The target was an ANTAR domain-containing protein from Mesorhizobium.

Target sequence: MSHEVEERRLEMLIEQYVEVRKKRHDVVSVRQAASAVLTVMKACPVSRSELNDMIAASAVAHGLGVAFDAQQSPPQFSISR

Starting nanobody, numbered sequentially along the chain: EVQLLESGGGLVQPGGSLRLSCAASGRTDSIILWGWFRQAPGKGREFVATIAAKGDGAYYGDSVKGRFTISRDNSKNTAYLQMNSLRAEDTAVYYCAASVDPYRLGLGEKYYSYWGQGTQVTVSS

All structures were computed models, and the binding outcomes drawn from them were predictions rather than measurements.

## Step 1: G57M/G106I

G57M/G106I scored far below the starting design, which remained the incumbent. Binder G57 in CDR2 had grazed target V60, G63 and L64, while G106 in CDR3 lay beside target D53, M54 and A57. The variant could not be placed reliably. One or both sites may have lacked room for a large side chain.

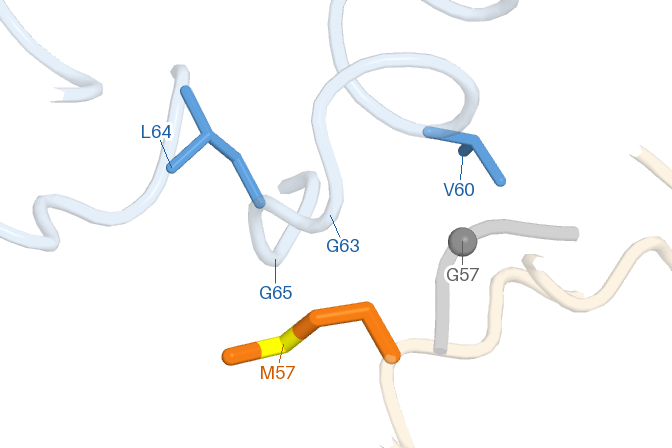
G57M near target V60, G63 and L64, with the old side chain gray, the new one orange and target residues blue. Each close-up shows one of several predicted models, with close polar atoms joined by dashes; a bond that most other predictions lack is treated as absent in the text.

## Step 2: G57D/L107Q/Y111R

With G57D/L107Q/Y111R, the modelled interface deteriorated sharply. In CDR3, L107 had rested against target D53 and A57, and Y111 had hydrogen-bonded to target E50. No dependable complex emerged afterwards. Making position 107 polar or placing a charge near target V60 could have been costly, but the mutations were not separated.

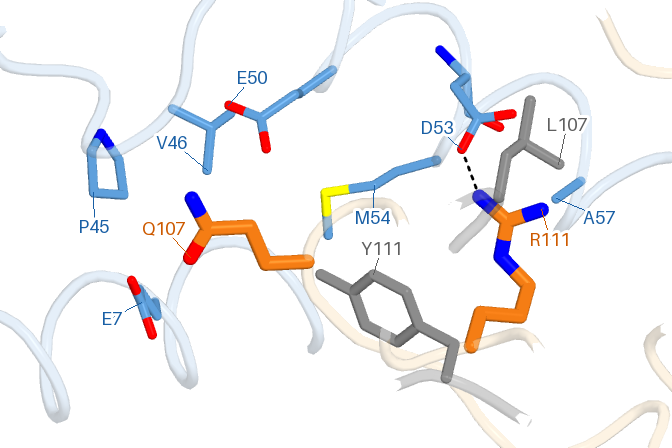
Y111R and L107Q with target E7, E50, D53, M54 and A57.

## Step 3: A58S/Y103H

A58S/Y103H strengthened the modelled interaction and became the incumbent. Binder Y103 in CDR3 had made a backbone hydrogen bond with target R8, whereas histidine hydrogen-bonded to target E15, a natural acceptor for an imidazole donor. Position 58 in CDR2 only brushed target V60 before and after, so the histidine was the likelier, though unproven, contributor.

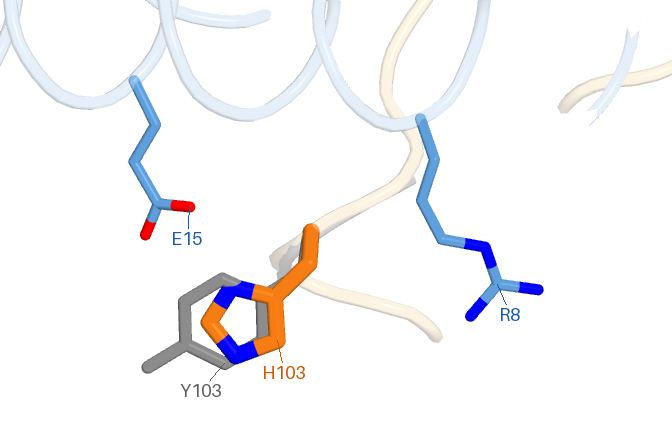
Y103H with target R8 and E15.

## Step 4: S99T/H103R/R104S

The CDR3 mutations S99T/H103R/R104S were expected to hurt and were dropped. R103 exchanged the hydrogen bond to target E15 for a position near the like charge of target R8. S104 scarcely reached target E11, with which arginine had both packed and formed a salt bridge. Position 99 made no lasting contact either way, so poorer charge matching was a plausible cause.

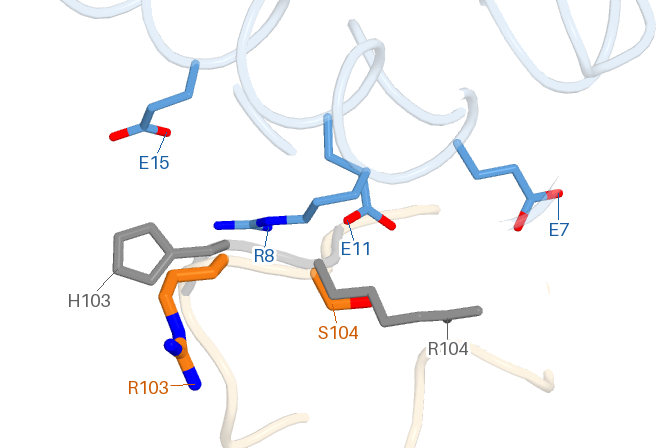
H103R and R104S with target E7, R8, E11 and E15.

## Step 5: I51H/A52V

I51H/A52V, in CDR2, scored below the incumbent. Position 51 stayed in marginal contact with target V60, and V52 extended alanine's packing on V60 to target A61. Elsewhere, binder R104 stopped packing against target E11. Extra bulk in CDR2 may have shifted the fit at some cost to CDR3.

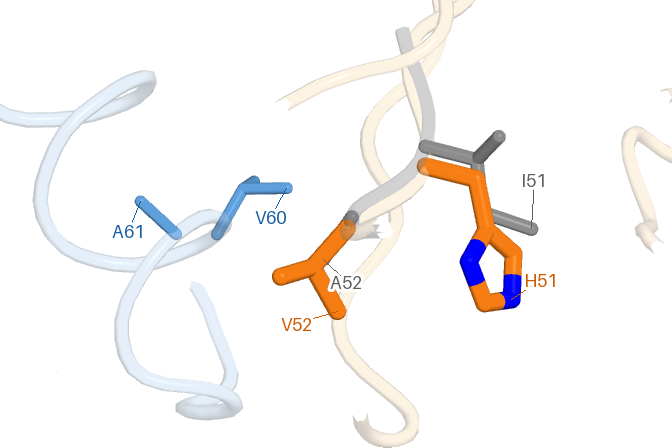
A52V and I51H with target V60 and A61.

## Step 6: K110R

K110R left the modelled interaction essentially unchanged and was not adopted. Lysine and arginine at this CDR3 position each formed salt bridges with target E7 and E50, so either positive side chain appeared adequate in this background.

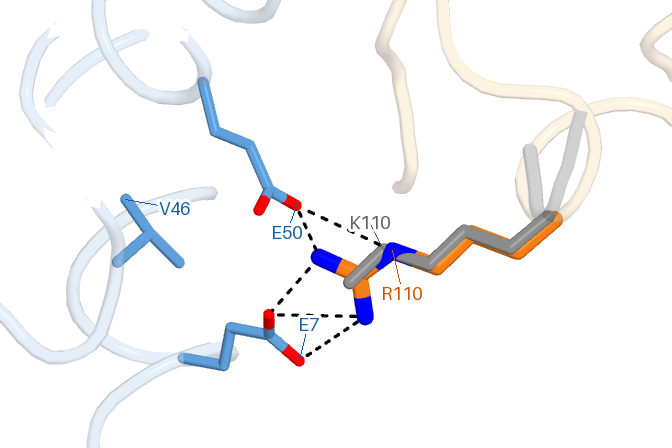
K110R with target E7, V46 and E50.

## Step 7: L105I/L107A/K110N

The modelled interaction became much weaker with L105I/L107A/K110N, and no reliable arrangement was found. In the incumbent's CDR3, L105 lay against target A57, S58 and A61, and L107 against D53 and A57 of the same helix. Reshaping one leucine, truncating the other and neutralizing the lysine that paired with target E7 and E50 probably removed too much support together.

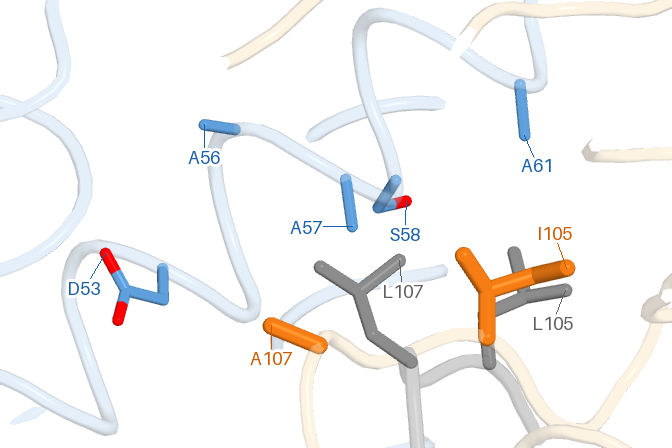
L105I and L107A with target D53, A57, S58 and A61.

## Step 8: I51P/A52D/G106Y

I51P/A52D/G106Y scored far below the incumbent and gave no trustworthy complex. Binder A52 had packed against target V60, a poor neighbour for a carboxylate. Proline at the lightly contacting position 51 could have distorted CDR2, while tyrosine at 106 may have crowded target D53, M54 and A57.

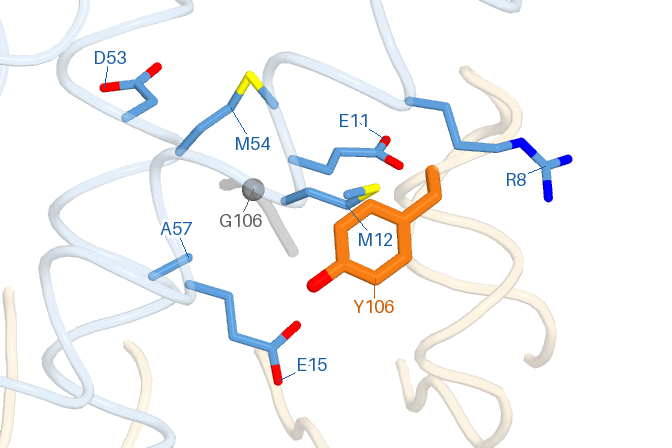
G106Y, laid onto the earlier design's pose, with target E11, M12, D53, M54 and A57.

## Step 9: A52D/L105T/G106L

A52D/L105T/G106L was expected to hurt greatly, and the binder's placement was again uncertain. As in step 8, the variant put a charge where alanine had met target V60 and enlarged binder G106. It also replaced the leucine covering target A57, S58 and A61 with a shorter, polar threonine. Any of these could have contributed.

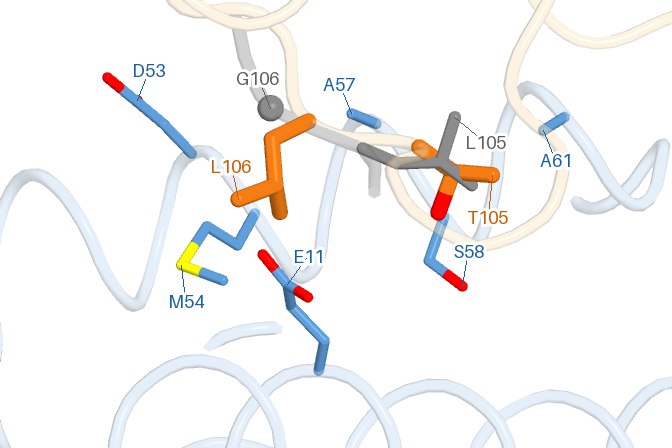
L105T and G106L, superimposed on the earlier design's pose, with target M54, A57, S58 and A61.

## Step 10: L107R

L107R alone made the modelled interface deteriorate severely. Leucine had packed against target D53 and A57. Although arginine might in principle have paired with D53, the variant had no well-defined position on the target. The site apparently favored leucine's nonpolar shape over a complementary charge.

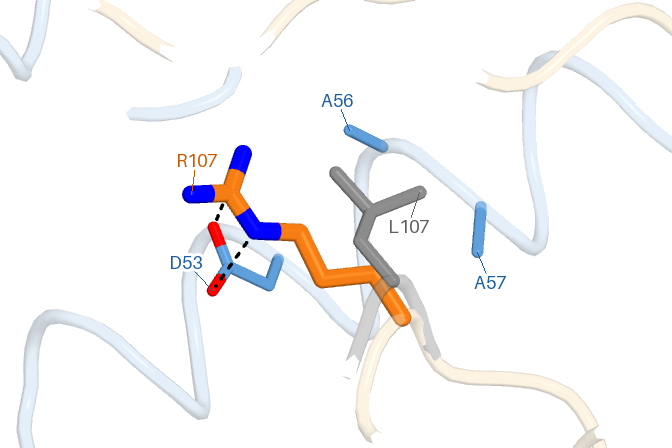
L107R with target D53, A56 and A57.

## Step 11: G55L/G57S/Y111F

The modelled interface improved with G55L/G57S/Y111F, and all three mutations were carried forward. In CDR2, L55 packed against target H62 and G63, where glycine had made no stable contact. S57 turned a glancing approach into packing on target V60 and G63, with a hydrogen bond to the V60 backbone. In CDR3, F111 gave up tyrosine's hydrogen bond to target E50 and lay against the nonpolar target M54. Each offered a plausible gain, but their shares could not be assigned.

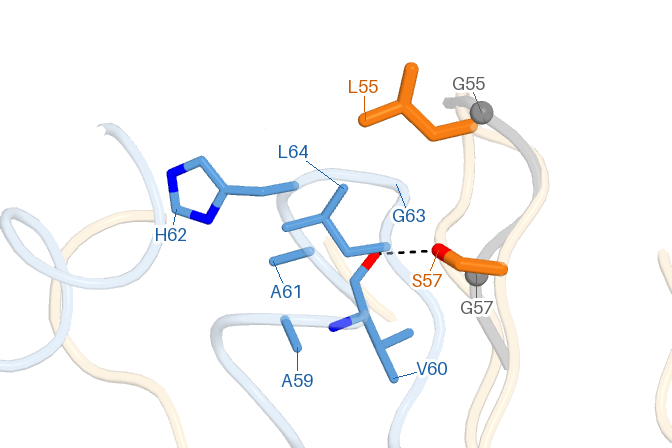
G57S and G55L with target V60, H62, G63 and L64.

## Step 12: K110R

Tried on the new incumbent, K110R scored above it and was kept. Binder K110 had by then retained its salt bridge only with target E50, whereas arginine reached target E7 as well. In step 6 lysine had already engaged both, which may explain why the same mutation made no difference there.

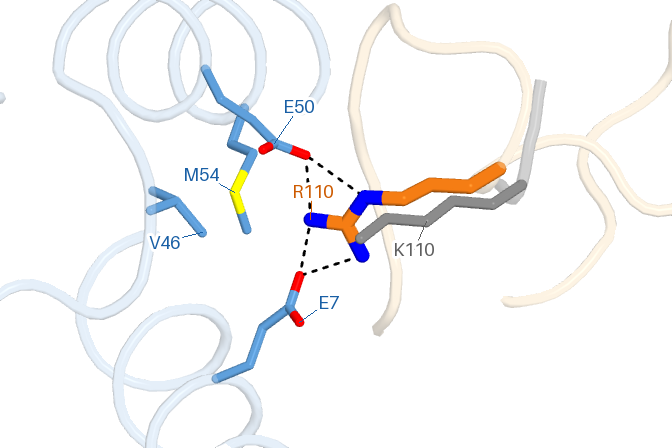
K110R with target E7, V46, E50 and M54.

## Step 13: Y59F/L105P/R110L

Y59F/L105P/R110L greatly weakened the modelled interaction. F59 in CDR2 preserved tyrosine's packing on target A56, V66 and F68. In CDR3, however, P105 kept target A57 and S58 but lost A61, L110 forfeited the salt bridges to target E7 and E50, and F111 came away from target M54. The contacts therefore pointed mainly to CDR3.

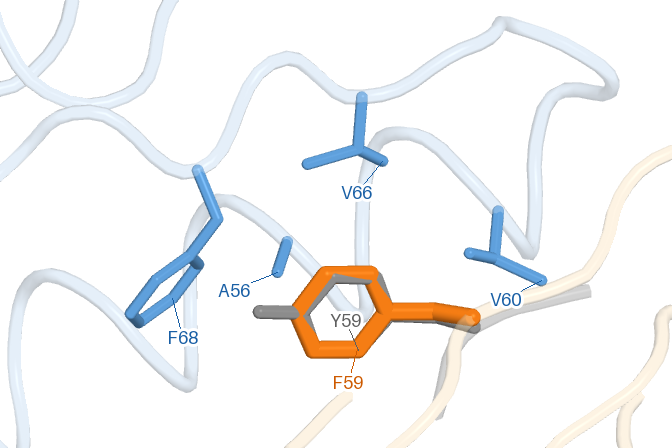
Y59F with target A56, V60, V66 and F68.

## Step 14: L107H

L107H scored far below the incumbent. Histidine still packed against target D53 and A57 and added A56, while the hydrogen bond from binder S57 moved from the backbone of target V60 to that of L64. These contacts did not explain so large a loss, although a flat, polar ring may have suited the site less well than leucine.

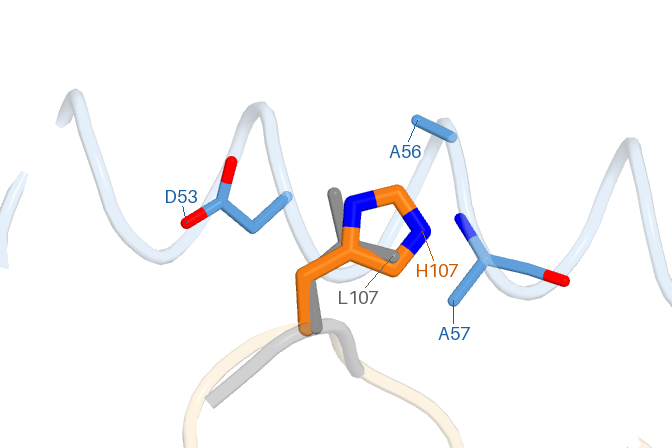
L107H with target D53, A56 and A57.

## Step 15: I32V/Y112W

I32V/Y112W was expected to help and became the incumbent. Position 32 in CDR1 only skimmed target A61 with either side chain, and position 112 in CDR3 had no persistent target contact. Binder S57 switched its hydrogen bond from the target's V60 backbone to L64, but that shift had also accompanied the loss in step 14. The gain was unexplained by contacts and may have arisen through loop conformation.

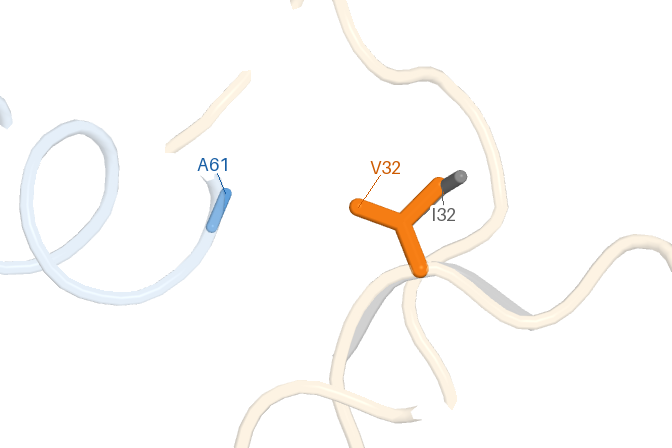
I32V with target A61.

## Step 16: Y59I/P102T/L107V

Under Y59I/P102T/L107V, the modelled interface deteriorated markedly. I59 kept target A56, V66 and F68 and added V60, while position 102 in CDR3 remained at the fringe of target E15. The shorter V107 held target D53 but lost A57, and binder T50 lost target V60. New contacts from binder D56 and Y60 to target R81 and S80, respectively, did not compensate. Poorer packing along the target helix was a possible cause.

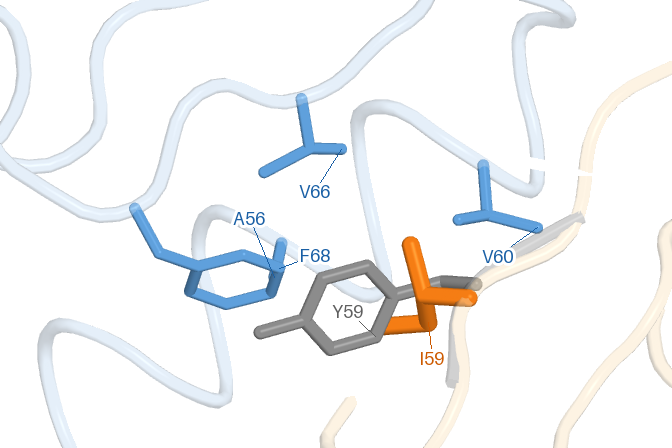
Y59I with target A56, V60, V66 and F68.

## Step 17: A52L/R104Y/L107F

A52L/R104Y/L107F made the modelled interaction far weaker, leaving no credible complex. Tyrosine could not reproduce the salt bridge from binder R104 to target E11. The larger side chains at 52 and 107 may also have overfilled their sites against target V60 and against D53 and A57.

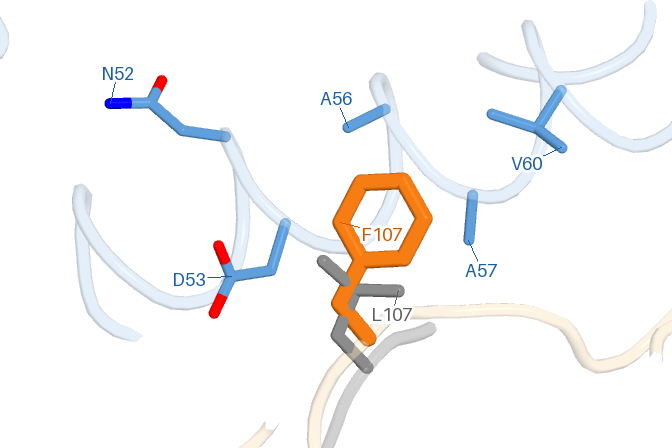
L107F, laid onto the earlier design's pose, with target N52, D53, A56 and A57.

## Step 18: V32I/R104K/L107N

V32I/R104K/L107N scored far below the incumbent and could not be positioned with confidence. Binder I32 had been tolerated earlier near target A61, and K104 conserved the charge that had paired with target E11. Suspicion thus fell on the polar asparagine replacing leucine against target D53 and A57, though it was not tested alone.

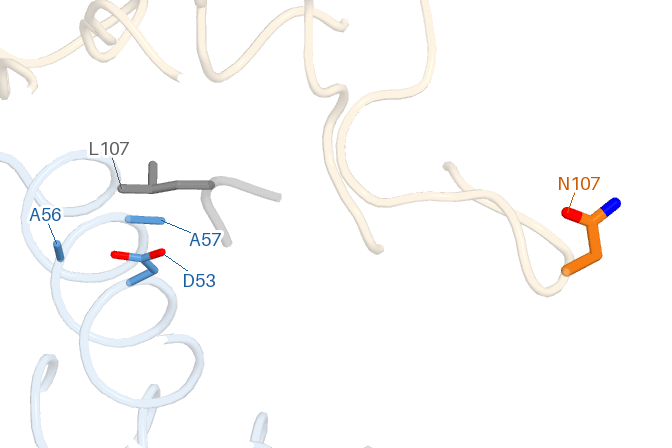
L107N with target D53, A56 and A57.

## Step 19: S57L

S57L weakened the modelled interaction and was discarded. Leucine kept the packing on target V60 and G63 and extended it to L64, but serine's hydrogen bond to the L64 backbone disappeared. Binder T50 also lost target V60, and binder L55 lost target H62. A small hydrogen-bonding residue seemed to let CDR2 settle better against this loop.

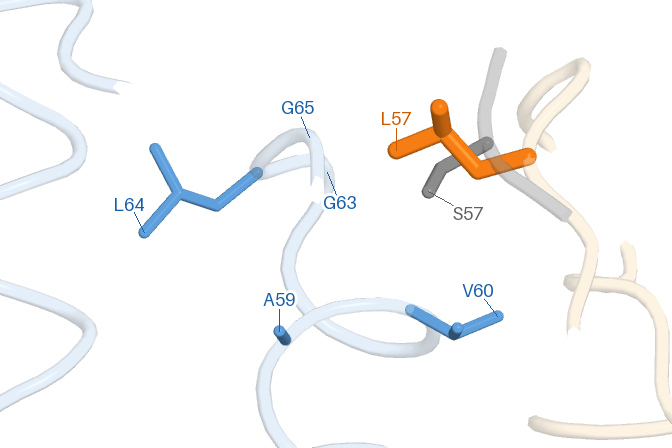
S57L with target V60, G63, L64 and G65.

## The resulting design

The best design was the incumbent from step 15, carrying I32V/G55L/G57S/A58S/Y103H/K110R/Y111F/Y112W. It scored far above the starting nanobody, and its interface was predicted with confidence.

Final sequence: EVQLLESGGGLVQPGGSLRLSCAASGRTDSIVLWGWFRQAPGKGREFVATIAAKLDSSYYGDSVKGRFTISRDNSKNTAYLQMNSLRAEDTAVYYCAASVDPHRLGLGERFWSYWGQGTQVTVSS

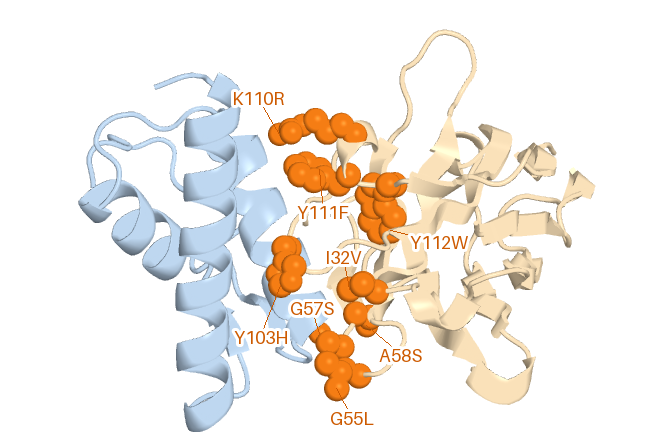
The whole final complex, with the target pale blue, the binder pale orange and side chains that differ from the start as orange spheres.

## What the predictions favored

The predictions favored close, largely nonpolar packing along the target helix from D53 to A61. Binder L105 and L107 covered the region around A57, F111 met target M54, and binder L33, T50 and a small A52 gathered around target V60. Leucine at 107 was the clearest preference: every variant replacing it scored far lower, including two single mutants.

Around the adjoining target loop and strand, the favored binder had a hydrophobic L55 against H62 and G63, a small S57 hydrogen-bonding to the backbone, and Y59 against A56, V66 and F68. The target's glutamates were matched by a hydrogen-bonding H103 at E15, a positive R104 at E11, and R110 spanning E7 and E50.

The models disfavored arginine or histidine at binder position 107 and leucine at 57. On the less direct evidence of combined mutations, they also argued against bulk or charge at 52, enlarging G106, replacing L105, removing the positive charges at 104 and 110, and placing an arginine beside target R8.